A methionine, flanked by a phenylalanine and a proline, sits in a loop near the middle of this bacterial GIY-YIG domain-containing protein. With the helix at the start of the chain and a few neighboring segments, that loop forms the site for a 73-residue minibinder. All the structures and binding effects described here come from computation, not from measurement.

The target: MFYEEEKNLNAQFQKVKDNFFETLKEKMPFFHKGMWYLYVLKLEYDYIYVGITSNPRKRIKNHFFGNSAKITQKFMPLEVLDIIECRPVRAEPEQIEDNVTEHLFNSYGRDNVFGGKYCNTKK

The starting binder: DEERRRRRRLLWLWWRLQTALRRAARAVAQGDPSAAPKLEFLKSLKEQVLKMAKQGPTPEALDQVSFNLSAAQ

Here is the predicted structure of the unmutated complex.
Amino acid sequence: MFYEEEKNLNAQFQKVKDNFFETLKEKMPFFHKGMWYLYVLKLEYDYIYVGITSNPRKRIKNHFFGNSAKITQKFMPLEVLDIIECRPVRAEPEQIEDNVTEHLFNSYGRDNVFGGKYCNTKK
Amino acid sequence: DEERRRRRRLLWLWWRLQTALRRAARAVAQGDPSAAPKLEFLKSLKEQVLKMAKQGPTPEALDQVSFNLSAAQ
Repeated sequence: MFYEEEKNLNAQFQKVKDNFFETLKEKMPFFHKGMWYLYVLKLEYDYIYVGITSNPRKRIKNHFFGNSAKITQKFMPLEVLDIIECRPVRAEPEQIEDNVTEHLFNSYGRDNVFGGKYCNTKK
Repeated sequence: DEERRRRRRLLWLWWRLQTALRRAARAVAQGDPSAAPKLEFLKSLKEQVLKMAKQGPTPEALDQVSFNLSAAQ
């Protein structure tokens, strides 16, 4: 019934998906197992989402193409702005965020930044 | 330009829907009894997205599908 529409959407999806993985390689040329990574996403309306993960490829893929966080289901993710290697996973993640979060607030504006444990239910 | 934004959001919903459909189909194959009604509901959302792709999306239809997709997961 909708054969051509589905075919066109699937082709666009595959193209965006391939480009996304190429972009991730560029932003994160090295991946060290057992490390925490802080990542920064640009969303619609110039909002910024900040998250921490031990598996950035899977987590960021889920933000863009899956179902990952309430805020990235509400505001469409547009771009991966940065991925920053932080510290080994045996350290507490909240200790990782203090200094980097303050830098991000200064860089992007406190009202424009959403995050996991720092900004659970904003906007 | 509003039309371009609506079509971009339609493609985004399509991307999220394909992931949800694959996950639900896998759960059905693995015998999860709650997965079959979810898969059928997601298939109905798929038809709504395809209709919008053919006929042009409205803001109301996009918002409804987005809400229902999030609620199903």

At the outset, the binder's first helix lays Trp12, Trp14 and Trp15 across the site, with Trp12 against that methionine, the target's Met76. Its second helix meets the target's Phe2, Glu5, Glu6 and Leu9, and its third reaches the target's Gln73. Each candidate makes replacements in the template, the leading design at that point, and is judged against it.

The first candidate carries Trp15Tyr/Arg22Thr/Leu50Met, and predicted affinity decreases. The binder's Tyr15 keeps the target's Phe13 and Phe65 and adds Val16, while position 22 stays clear of the target. On the second helix, Met50 loses the target's Glu5 and Lys54 loses its Phe2. That thinner packing may be the cost, but the three replacements cannot be separated.

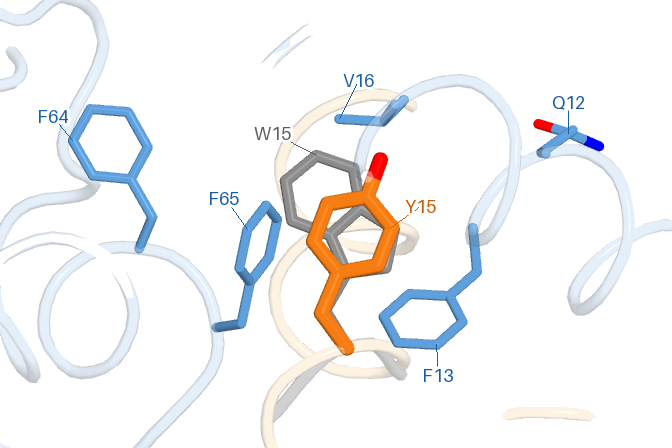
Trp15Tyr near the target's Phe13, Val16 and Phe65, with the old side chain gray, the new one orange and target residues blue. Dashes in these pictures mark polar contacts in a single prediction; a bond that most other predictions lack is treated as absent in the text.

With Arg8Lys/Trp14Phe, the modelled interface improves. Both binder positions actually give up contacts: Lys8 only grazes the target's Met76, and Phe14 stays against Leu9 and Asn10 without the indole's hydrogen bond to Asn10. Meanwhile the binder's Arg16 gains hydrogen bonds to the target's Asn67 and Gln73, so perhaps the smaller side chains let the helix settle better. This becomes the template.

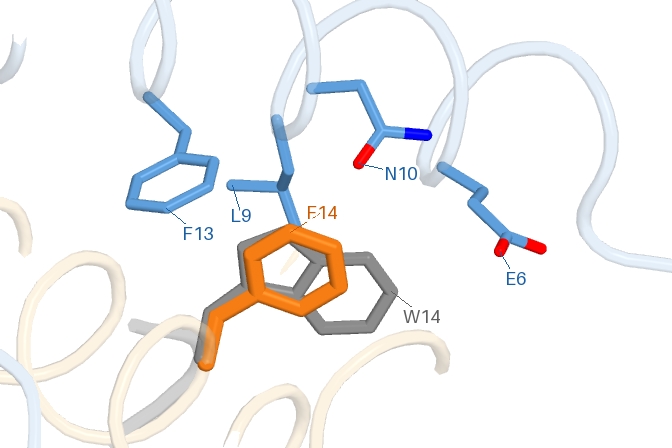
Trp14Phe beside the target's Glu6, Leu9, Asn10 and Phe13.

Arg16Val/Thr19Met/Leu69Ile underperforms in silico. Valine is short and has no side-chain donor, and the hydrogen bonds from the binder's Arg16 to the target's Asn67 and Gln73 disappear. Met19 trades threonine's bond to the target's Phe65 backbone for packing, and Ile69 stays off the target. The lost polar contacts are the likely cause.

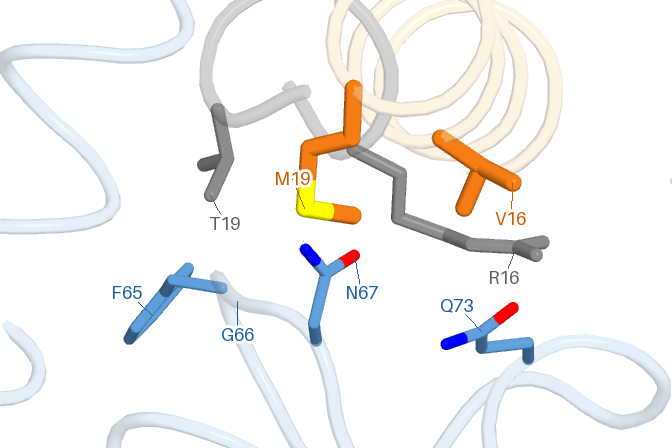
Arg16Val and Thr19Met near the target's Phe65, Gly66, Asn67 and Gln73.

Leu11Val on its own is computed to be unfavorable. The binder's leucine spans the target's Leu9 and Gln12, whereas valine, one carbon shorter, reaches only Gln12. Reach seems to matter in this template.

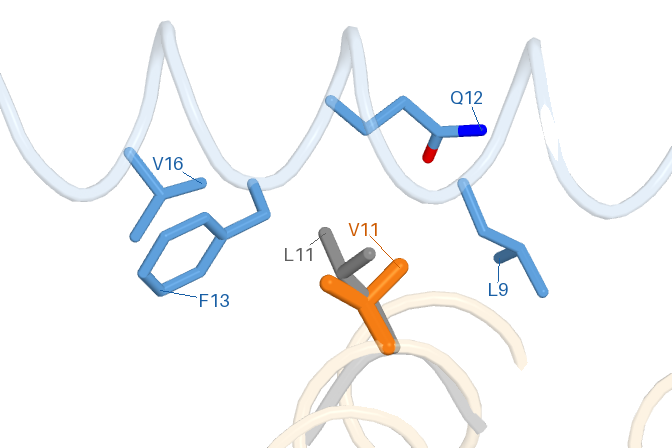
Leu11Val facing the target's Leu9, Gln12, Phe13 and Val16.

For Arg7Gln/Trp15Asn/Ser70Arg, the modelled interaction gets stronger. The binder's Asn15 keeps only the target's Phe13, letting go of Val16 and Phe65, and Gln7 has no lasting contact. On the third helix, Arg70 swaps serine's hydrogen bond for packing along the target's Gln73 and Lys74. The contacts do not single out a cause, though a large ring at position 15 appears dispensable. All three replacements are carried forward.

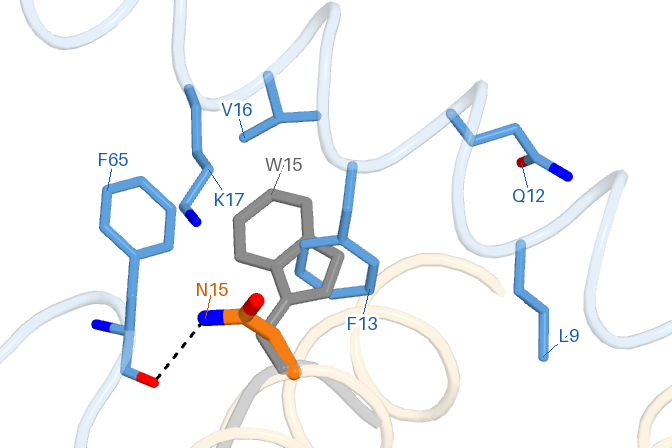
Trp15Asn near the target's Phe13, Val16 and Phe65.

Next comes Arg16Gln/Ala20Arg, and predicted affinity decreases sharply. Glutamine can form hydrogen bonds, yet the binder's Gln16 merely brushes the target's Asn67 and Gln73, both of which arginine bonded to. The new Arg20 hardly reaches the target. Polarity alone seems a poor substitute for arginine's length and array of donors.

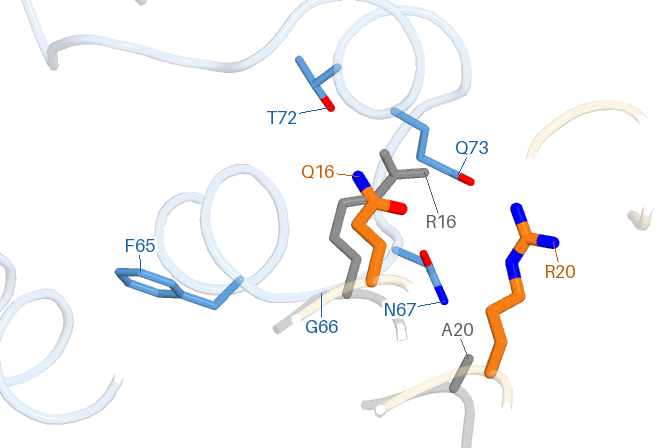
Arg16Gln and Ala20Arg near the target's Asn67, Thr72 and Gln73.

The single replacement Trp12Met outperforms the template in silico. Tryptophan lay along the target's Gln73, Phe75, Met76 and Pro77. Methionine keeps Met76 and turns toward Phe64 and Phe65, a hydrophobic patch that plausibly suits a flexible chain better than a rigid ring. The whole binder shifts, with Gln7 now hydrogen-bonding to the target's Gln12 and Lys8 to its Leu78 backbone. This is the new template.

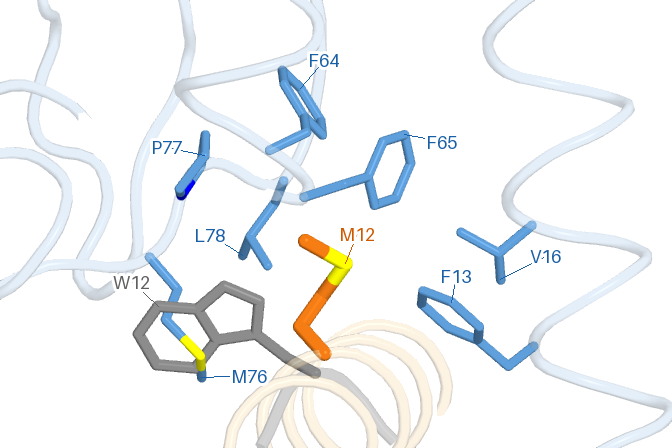
Trp12Met among the target's Phe64, Phe65, Met76 and Pro77.

With Lys8Asp/Leu11Thr, the modelled interface deteriorates. The binder's Asp8 is short and cannot donate a hydrogen bond as lysine does, and the link to the target's Leu78 backbone goes. Thr11 bonds to the target's Gln12 and meets Phe13, but leaves Leu9 and Val16. Either change could be responsible.

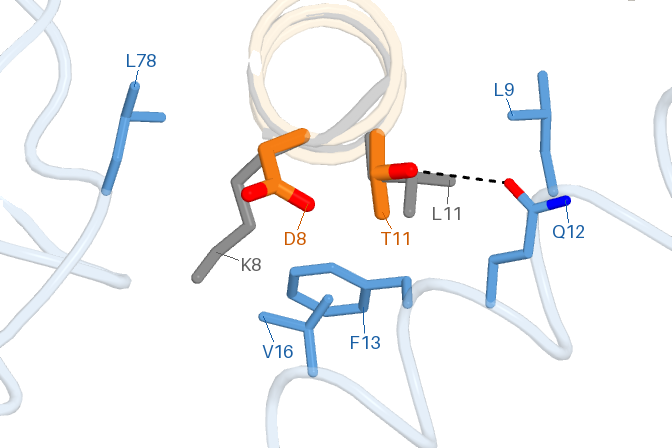
Leu11Thr and Lys8Asp near the target's Leu9, Gln12, Val16 and Leu78.

Leu10Asn/Leu11Asn/Arg23Met is computed to be strongly unfavorable. The binder cannot be placed reliably on the target, so there are no new contacts to read. In the template, Leu11 covers the target's Leu9, Gln12 and Val16, while Leu10 and Arg23 are peripheral. Adjacent asparagines could both remove hydrophobic surface and unsettle the helix.

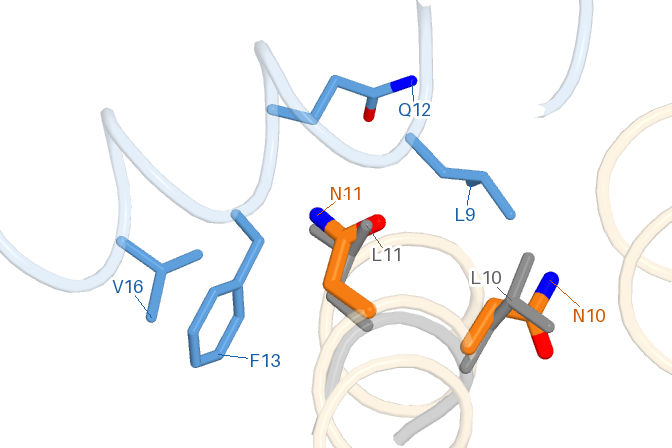
Leu11Asn and Leu10Asn, overlaid on the template's pose, near the target's Leu9, Gln12 and Val16.

The modelled interaction gets much weaker with Arg9Leu/Glu47Lys/Lys51Arg. The binder's Arg9 formed a salt bridge with the target's Glu44 and a hydrogen bond with Tyr45, and leucine can make neither. Positions 47 and 51 relate to the target's Phe2 much as before, which points to position 9. The binder's Ser66 and Arg70 pick up Glu44, apparently without making up the loss.

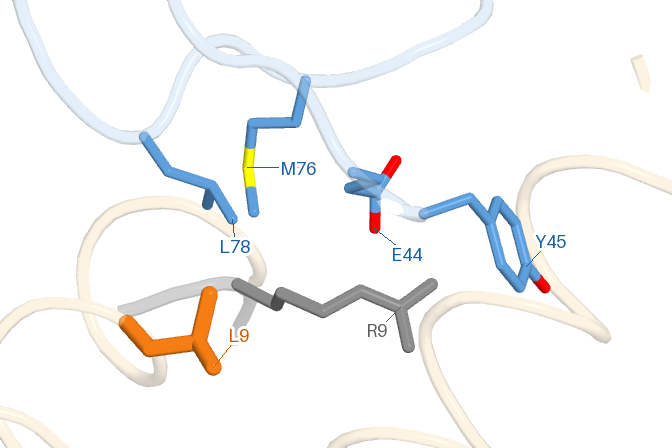
Arg9Leu beside the target's Glu44, Tyr45, Met76 and Leu78.

Predicted affinity decreases for Lys8Glu. The binder's lysine lay against the target's Leu78 and bonded to its backbone, while glutamate scarcely reaches it. As with aspartate, an acidic side chain is probably a poor partner for a backbone carbonyl, and here no other replacement clouds the result.

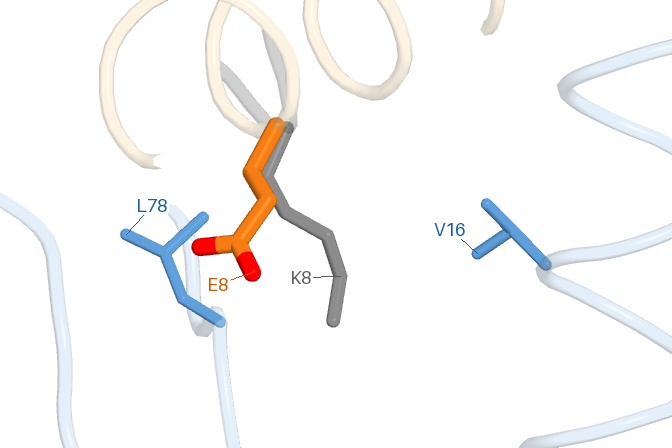
Lys8Glu near the target's Val16 and Leu78.

Arg9Tyr underperforms in silico. The binder's Tyr9 hydrogen-bonds to the target's Glu44 and rests against Met76 and Leu78, but it has no charge for a salt bridge and loses Tyr45. The binder's Asp63 loses its bond to Tyr45 too. A neutral donor seems to do only part of arginine's job.

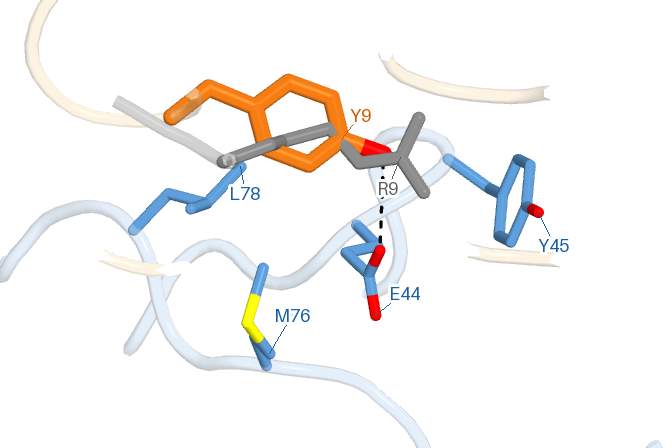
Arg9Tyr beside the target's Glu44, Tyr45, Met76 and Leu78.

With Arg16Glu/Val49Phe, the modelled interface deteriorates markedly. In this template, the binder's Arg16 bonds to the backbone of the target's Thr72 and Gln73, and glutamate keeps only a faint touch on Met76. Phe49 gains the target's Leu9 as the binder's Ala53 loses it. The missing backbone bonds are the likelier cause, in line with the other replacements of Arg16.

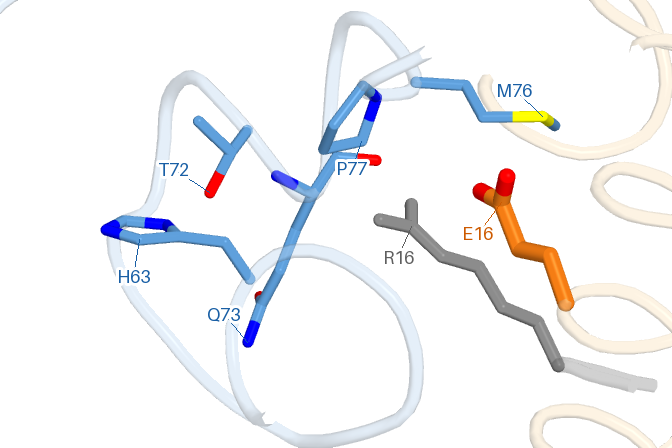
Arg16Glu near the target's Thr72, Gln73 and Met76.

Leu11Val/Phe14His leaves predicted affinity essentially unchanged. The binder's Val11 gives up the target's Leu9 and Val16 but finds Phe13, and His14 keeps Leu9 while losing Asn10. Valine was unfavorable earlier, so either the shifted pose tolerates it or histidine offsets it. The template stays as it is.

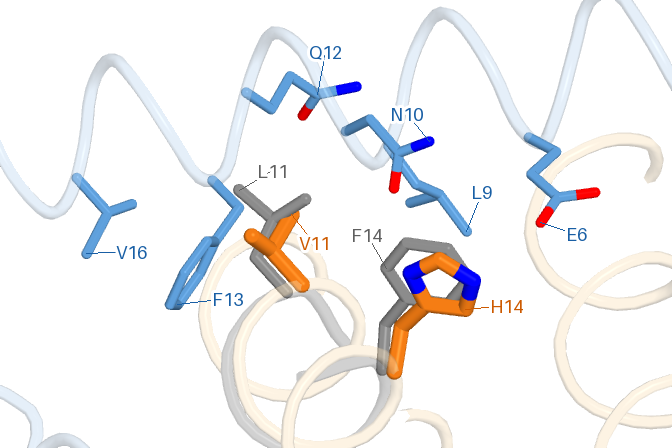
Leu11Val and Phe14His along the target's Leu9, Asn10, Gln12 and Phe13.

On the second helix, Glu47Lys/Leu50Ala/Ala53Leu is computed to be highly unfavorable. The binder's Leu50 covered the target's Phe2, Glu5 and Glu6, and alanine is too small to do so. Leu53 meets the target's Leu9 just as alanine did, and Lys47 is out of contact. Moving the bulk a turn along the helix apparently fails to replace that cover.

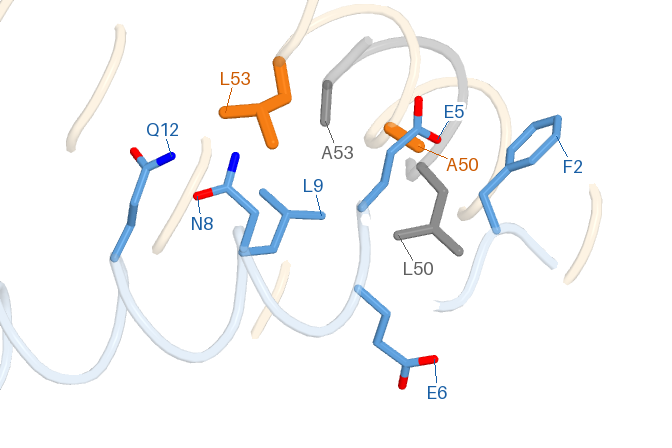
Leu50Ala and Ala53Leu facing the target's Phe2, Glu5, Glu6 and Leu9.

For Arg9Tyr/Lys46Leu, the modelled interaction gets far weaker. The binder's Tyr9 makes the same contacts as it did alone, and Leu46 drops the salt bridge to the target's Glu6. Since the pair fares worse than Arg9Tyr by itself, Lys46 probably makes a contribution of its own.

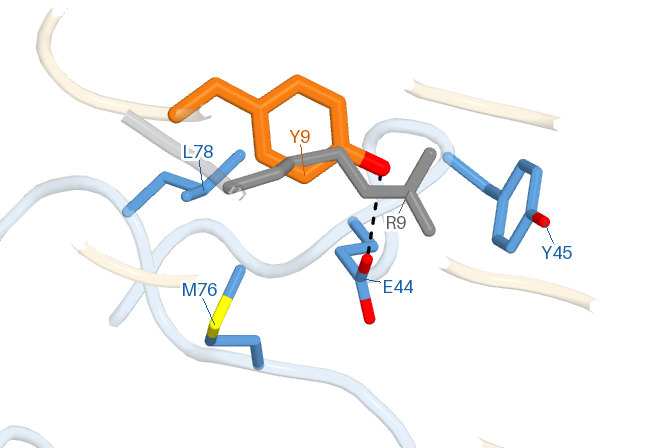
Arg9Tyr near the target's Glu44, Tyr45 and Leu78.

Predicted affinity decreases steeply with Lys8Trp/Lys46Asn. The binder's Trp8 looks well seated, touching the target's Val16, Phe64 and Leu78 and bonding to the Pro77 backbone. However, the binder's Met12 loses Phe64, Arg9 loses Tyr45, and Asn46 cannot keep the salt bridge to Glu6. Crowding, the missing charge or both may outweigh the new packing.

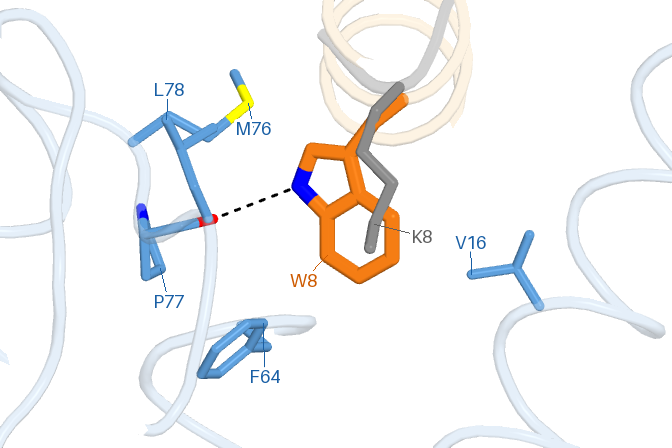
Lys8Trp among the target's Val16, Phe64, Pro77 and Leu78.

On the third helix, Asp63Asn/Arg70Asn underperforms in silico by a wide margin. The binder's Asn63 still bonds to the target's Tyr45, and Asn70 exchanges packing against the target's Lys74 for a bond to its backbone. Two charges are gone, but the contacts do not explain so large a drop.

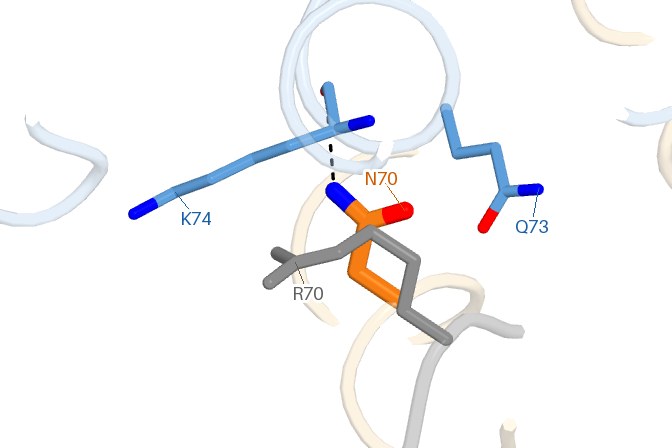
Arg70Asn beside the target's Gln73 and Lys74.

The best design overall is the template established by Trp12Met, which carries Arg7Gln/Arg8Lys/Trp12Met/Trp14Phe/Trp15Asn/Ser70Arg. It far outperforms the starting binder in silico, and its interface is predicted with confidence.

Its sequence: DEERRRQKRLLMLFNRLQTALRRAARAVAQGDPSAAPKLEFLKSLKEQVLKMAKQGPTPEALDQVSFNLRAAQ

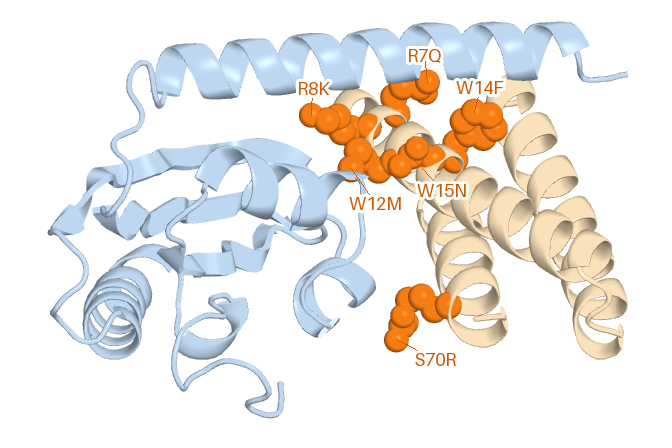
The final complex, with the target pale blue, the binder pale orange and the side chains that differ from the start as orange spheres.

For this target, the predictions favor long, positively charged side chains at four binder positions: Lys8 at the target's Leu78 backbone, Arg9 at Glu44 and Tyr45, Arg16 at the Thr72 and Gln73 backbone, and Lys46 at Glu6. The evidence is most direct for Lys8 and Arg9, since the other two were only replaced in combinations.

Among these, the predictions favor hydrophobic side chains of moderate size. The binder's Met12 fits against the target's Phe64, Phe65 and Met76, and Leu50 covers its Phe2, Glu5 and Glu6. Leu11 and Phe14 lie along the target's first helix, where valine and histidine together are tolerated. The binder's Asn15 shows that a small residue can serve opposite the target's Phe13, and Asp63 and Arg70 are best kept, though the reason is unclear.

The models disfavor acidic residues at binder positions 8 and 16, neutral ones at 9, 16 and 46, and combinations that strip the leucines from 10 and 11 or from 50. Bulk offers no guarantee either, as the design with the strongest predicted binding has shed all three of the tryptophans that first lay across the site.